# Mutating an antibody Fv against a RinA-family activator

The target is a RinA-family phage transcriptional activator from Garciella nitratireducens: MNNMYKKTIRLLGDYNAMKAHIQKLKRDIENIDYIGVSASSTEDTVSKTNKFYSAVENEVVDREKFVENTTKEIKRLELEVKNIDEAYKILSDKEKKVIKLKYFETNNNEWFKIAWKVGYSEQHCRRIRNHAVKKMEKVIFGK

The starting Fv, numbered sequentially along each chain: VH: QVQLVQSGAEVKKPGASVKVSCETSGYTLRNFLISWVRQAPGHGLEWMGWINFKSGSTNYAQKLQGRVTMTTDTSTSTAYMELRSLRSDDTAVYYCARNDPITGSMKYWGQGTLVTVSS VL: DIQMTQSPSSVSASVGDRVTITCRASQGVGYFLAWFQHKPGKAPKLLIYAALLLHSGVPSRFSGSGSGTDFTLTISSLQPEDFATYYCQQNRQLPLTFGQGTRLEIK

All structures and binding changes here are computational predictions, not experimental observations.

## The CDRs around target Arg63

Our model estimates that the first candidate, VL p.Phe32Arg, sharply diminishes binding. In CDR-L1, Phe32 lies against Arg63, Glu64 and Val67 on a target helix. Arginine yields no reliable pose, plausibly because it puts a charge on a nonpolar patch. The starting design remains the incumbent.

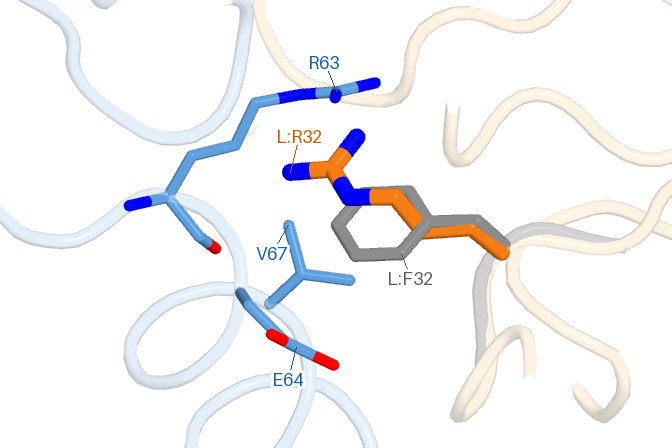
VL p.Phe32Arg overlaid on the earlier pose, with the old side chain gray, the new one orange and target Arg63, Glu64 and Val67 blue. These views use one predicted model apiece and draw its polar contacts as dashes; a bond that most other predictions lack is treated as absent in the text.

Applied to the incumbent, VH p.Ile102Leu with VL p.Tyr31Glu is predicted to strongly disfavor binding. Ile102, in CDR-H3, nestles against target Ile32, Phe52 and Phe66 and makes a backbone hydrogen bond to Arg63, while VL Tyr31 rests on target Glu68 and Lys72. The candidate cannot be placed confidently and is dropped. Either leucine's different branching or an acid beside Glu68 could be responsible.

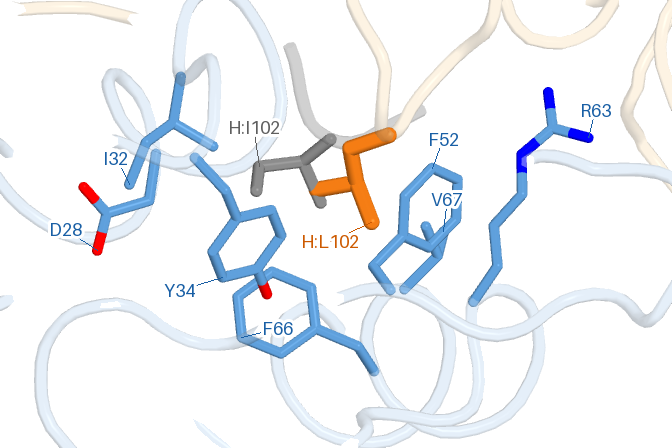
VH p.Ile102Leu with target residues including Ile32, Phe52, Arg63 and Phe66.

Next comes VH p.Phe32Tyr with VL p.Asn91Glu, whose predicted binding is stronger than the incumbent's. VH position 32, in CDR-H1, has no consistent target contact either way, and VL position 91, in CDR-L3, keeps its backbone hydrogen bond to target Arg63. The pose moves, but these contacts don't explain the gain. The pair becomes the incumbent.

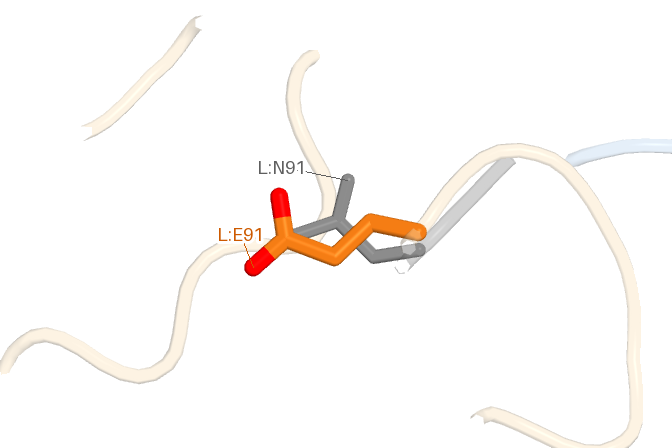
VL p.Asn91Glu, with the old binder overlaid on the new pose and no target residue near enough to draw.

## CDR-H3 and its CDR-H1 neighbors

The model estimates that VH p.Leu33Phe with VH p.Gly104Asp greatly diminishes binding. Neither original residue touches the target consistently, yet no dependable pose emerges, so the pair is discarded. Extra bulk in CDR-H1 or a new charge in CDR-H3 might disturb the loops.

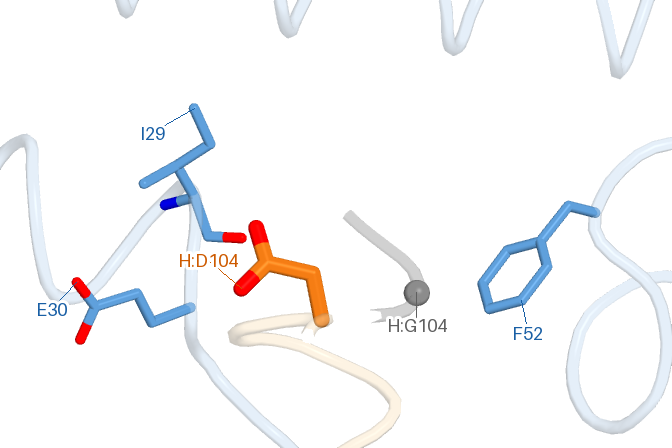
VH p.Gly104Asp overlaid on the earlier pose, with target Ile29, Glu30 and Phe52.

On the same incumbent, VH p.Asp100Gly is expected to heavily disfavor binding. Both residues only graze target Glu30, but the pose shifts and contacts vanish elsewhere: VH Ile102's backbone bond to target Arg63, VH Thr103's packing on Ile29, and VL Tyr31's on Lys72. A flexible glycine probably holds CDR-H3 in shape less well, and it is not kept.

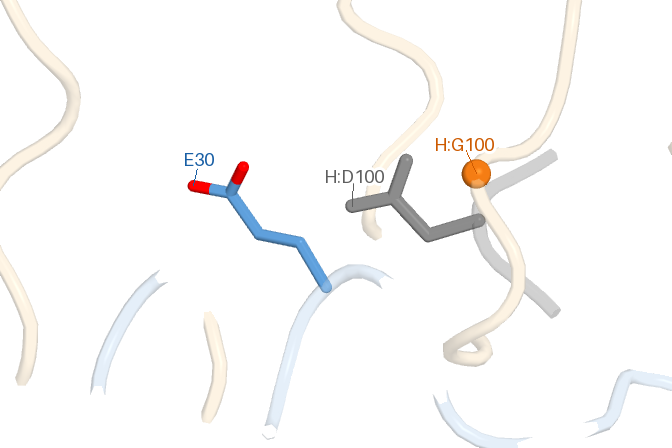
VH p.Asp100Gly and target Glu30, with the old binder overlaid on the new pose.

For VH p.Tyr27Val with VH p.Ile102His, modelled binding is far weaker than the incumbent's. Tyr27 hydrogen-bonds to target Asp33, which valine's side chain cannot do, and a polar ring replaces the isoleucine lying on target Phe66. With no trustworthy pose, the two effects can't be separated. Both mutations are dropped.

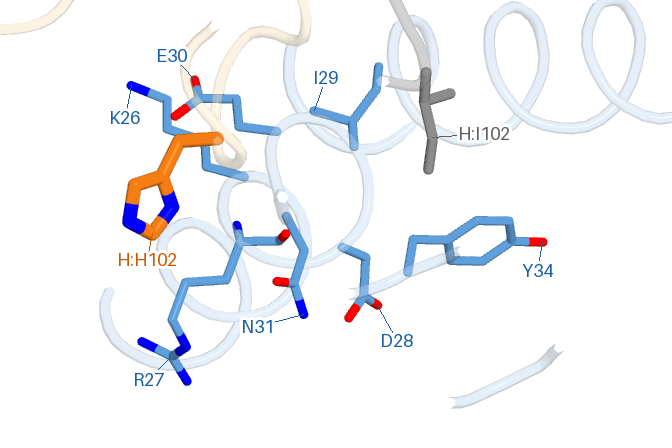
VH p.Ile102His overlaid on the earlier pose, with target Lys26 through Asn31 and Tyr34.

Our model estimates that VH p.Ile102Arg alone severely diminishes binding. The incumbent's Ile102 touches target Phe66 and bonds to Arg63 through the backbone, whereas the arginine candidate finds no convincing pose and is discarded. This site appears to want a compact hydrophobe, perhaps isoleucine's shape in particular, although leucine and histidine appear only in pairs.

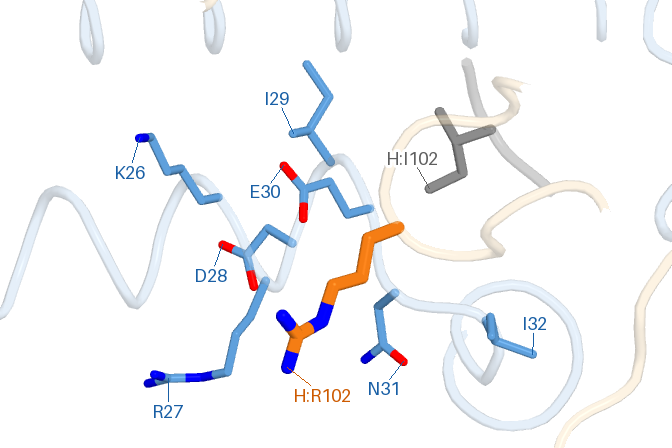
VH p.Ile102Arg overlaid on the earlier pose, with target Lys26 through Ile32.

## CDR-L3

Applied to the incumbent, VL p.Glu91Asp is predicted to strongly disfavor binding. The backbone hydrogen bond to target Arg63 survives, but the pose changes and VH Ile102 leaves target Phe66. Since the charge is the same, side-chain length seems to matter, possibly in positioning the loops. Glu91 stays.

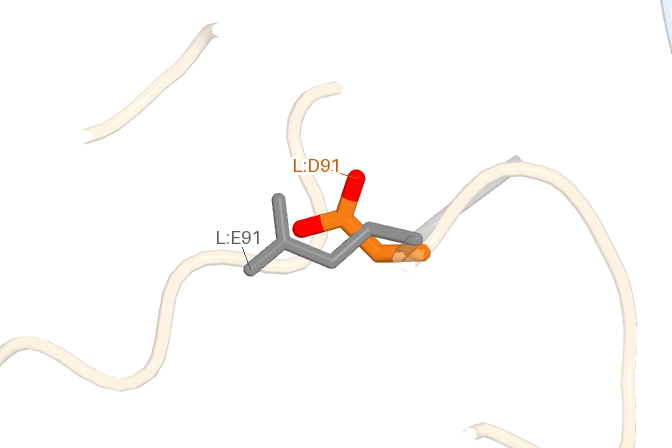
VL p.Glu91Asp, with the old binder overlaid on the new pose and no target residue in range.

With VL p.Leu94Pro, computed binding is on par with the incumbent's. The pose shifts, but neither residue contacts the target steadily, which may be why proline's rigid backbone is tolerated. Leu94 is retained.

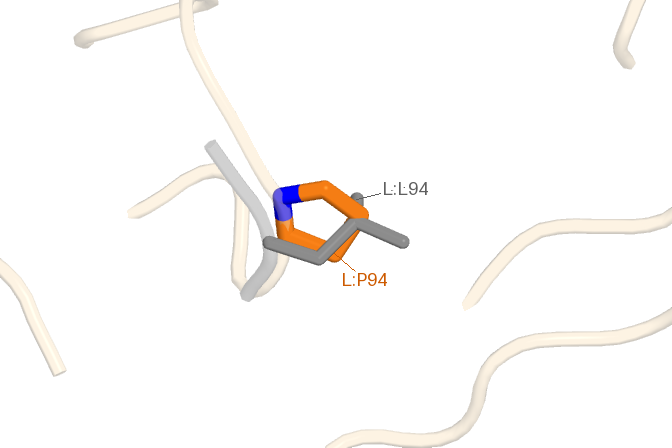
VL p.Leu94Pro, with the old binder overlaid on the new pose and no target residue close by.

## The target's Glu30 and Arg63 sites

The model estimates that VH p.Asp100Asn with VL p.Phe32Leu boosts binding. Where Asp100 only brushes target Glu30, Asn100 hydrogen-bonds to its backbone in a shifted pose. An amide can donate that bond and avoids placing two acids together. VL Leu32 covers target Arg63, Glu64 and Val67 as phenylalanine does, so a ring seems unnecessary there. Neither mutation is tested alone, and both enter the incumbent.

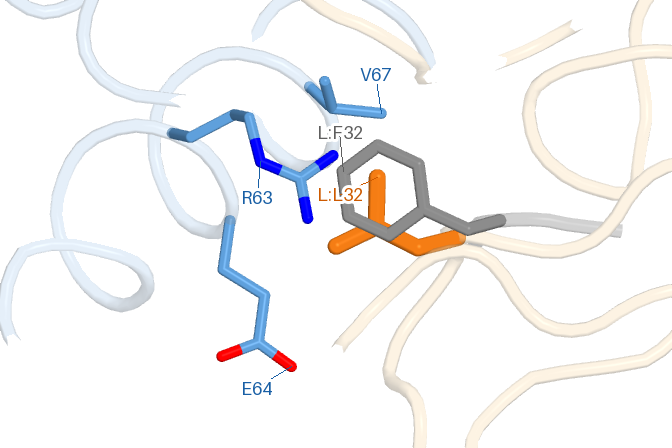
VL p.Phe32Leu with target Arg63, Glu64 and Val67.

Added to that design, VL p.Leu32Asp with VL p.Tyr49Asn is expected to badly disfavor binding. Aspartate replaces the hydrophobe beside target Glu64 and Val67, and asparagine may be too short to replace framework Tyr49, which both leans on and hydrogen-bonds to target Glu30. No reliable pose results, and the incumbent stands.

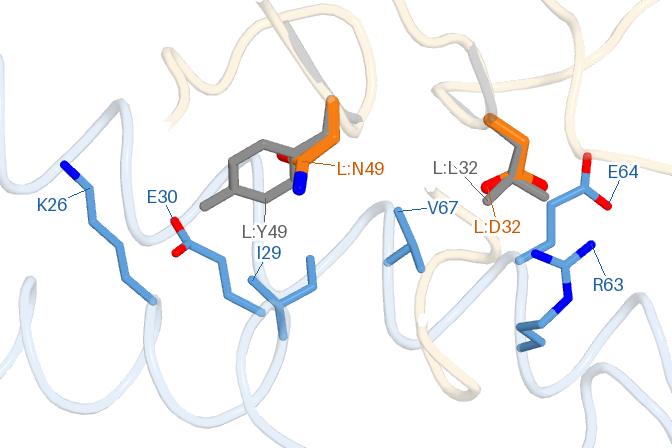
VL p.Leu32Asp and p.Tyr49Asn overlaid on the earlier pose, with target residues including Glu30, Arg63, Glu64 and Val67.

The VH p.Gly104Tyr candidate has stronger predicted binding than the incumbent. Glycine hardly reaches target Arg63, while tyrosine packs against it. As the pose adjusts, VL Gly30 gains a backbone hydrogen bond to target Glu64 and VH Thr103 loses one to Arg63. An aromatic face suits arginine and probably fills space that the earlier aspartate could not. Tyr104 is carried forward.

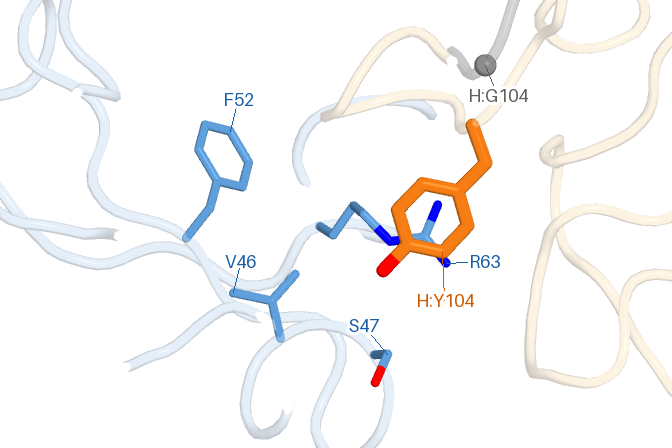
VH p.Gly104Tyr with target Val46, Ser47, Phe52 and Arg63.

## CDR-L2 and the surrounding loops

Our model estimates that VH p.Pro101Asp with VL p.Leu53Phe diminishes binding. Pro101 sits on target Ile32, but aspartate only skims Asn31 and Arg63. In CDR-L2, Leu53 covers target Thr71, Ile74 and Lys75, and phenylalanine trades Lys75 for Lys26.

The pose rearranges, adding contacts such as a hydrogen bond from VH Tyr104 to target Arg63. However, VH Asn100 loses a bond to the target's Ile29 backbone, VL Gly30 its bond to Glu64, and VL Tyr31 its contact with Lys72. The losses apparently outweigh the gains, and the pair is dropped.

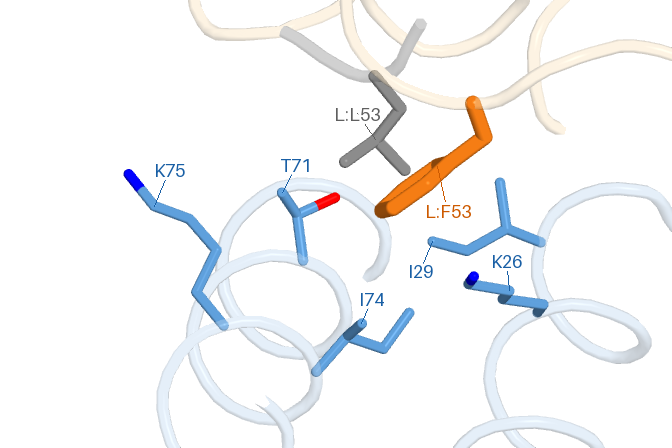
VL p.Leu53Phe with target Lys26, Ile29, Thr71, Ile74 and Lys75.

Applied to the incumbent, VL p.Leu94Met is predicted to be binding-neutral. Leu94 now rests on target Ser47, which methionine only grazes. As with proline, little seems to depend on this side chain, and leucine stays.

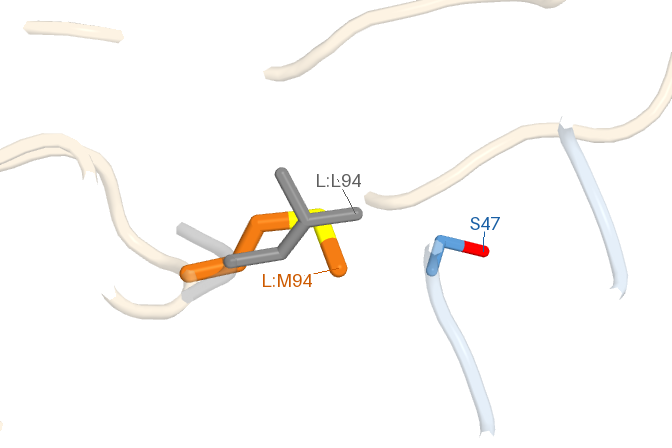
VL p.Leu94Met with target Ser47.

For VH p.Arg30Ser with VL p.Leu53Glu, computed binding is weaker than the incumbent's. VH position 30 has no stable target contact before or after. VL Glu53 keeps target Ile74 and forms a salt bridge with Lys75, but loses Thr71 and sits near Glu78. That repulsion and reduced packing may outweigh both the bridge and new contacts elsewhere (VH Asn31 with target Ala39, VL Tyr49 with target Ile29). Neither mutation is kept.

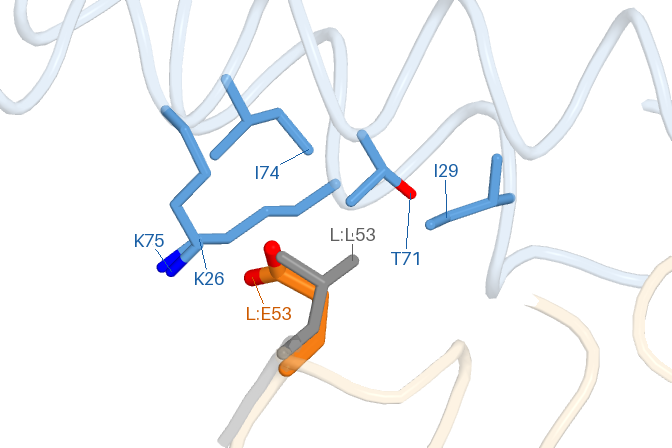
VL p.Leu53Glu with target Lys26, Ile29, Thr71, Ile74 and Lys75.

The model estimates that VH p.Pro101Tyr with VL p.Leu32Glu drastically diminishes binding. A bulky ring replaces the proline on target Ile32, and an acid replaces the leuc­ine on target Arg63, Glu64 and Val67. The candidate has no credible pose and is discarded. Either mutation could be responsible, though every candidate with a charge at VL 32 fares this way.

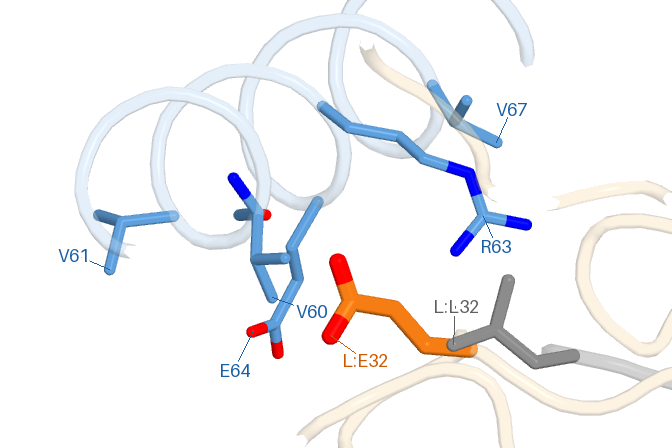
VL p.Leu32Glu overlaid on the earlier pose, with target Val60, Val61, Arg63, Glu64 and Val67.

## The whole interface

The best design carries VH p.Phe32Tyr, p.Asp100Asn and p.Gly104Tyr with VL p.Phe32Leu and p.Asn91Glu. Its predicted binding is far stronger than the starting design's, with moderate confidence in the interface.

Its sequence is: VH: QVQLVQSGAEVKKPGASVKVSCETSGYTLRNYLISWVRQAPGHGLEWMGWINFKSGSTNYAQKLQGRVTMTTDTSTSTAYMELRSLRSDDTAVYYCARNNPITYSMKYWGQGTLVTVSS VL: DIQMTQSPSSVSASVGDRVTITCRASQGVGYLLAWFQHKPGKAPKLLIYAALLLHSGVPSRFSGSGSGTDFTLTISSLQPEDFATYYCQQERQLPLTFGQGTRLEIK

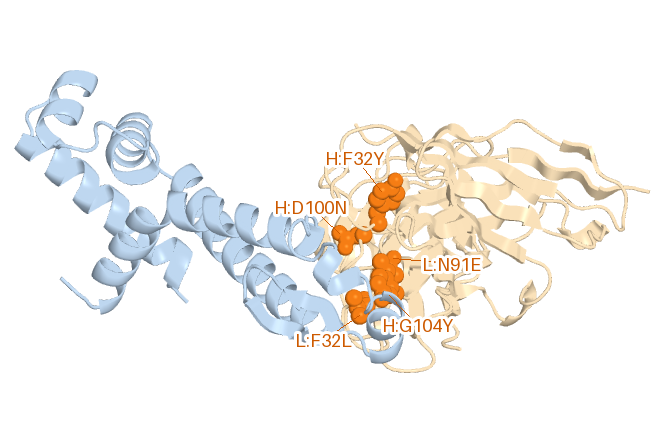
The final complex, with the target pale blue, the binder pale orange and side chains that differ from the start as orange spheres.

In CDR-H3, the predictions favor an amide at VH 100 for the target's Ile29 and Glu30 backbone, proline at 101 against Ile32, isoleucine at 102 against Ile32, Phe52 and Phe66, and tyrosine at 104 against Arg63.

Along the target helix, they favor nonpolar or aromatic VL side chains: Tyr31 on Glu68, Thr71 and Lys72, leucine at 32 on Arg63, Glu64 and Val67, and Leu52 and Leu53 around Thr71 and Lys75. Polar contacts include VL Tyr49 with target Glu30, VL Glu91's backbone bond to Arg63, and VL Arg92's salt bridge with Glu64. VL 94 appears tolerant.

The clearest things to avoid, from single mutations, are arginine at VL 32 or VH 102, glycine at VH 100 and aspartate at VL 91. Paired mutations also caution against acids at VL 32 and against replacing VH Pro101 or VL Leu53. Although this target surface is rich in charged residues, the predictions mostly favor packing against them over adding charges to meet them.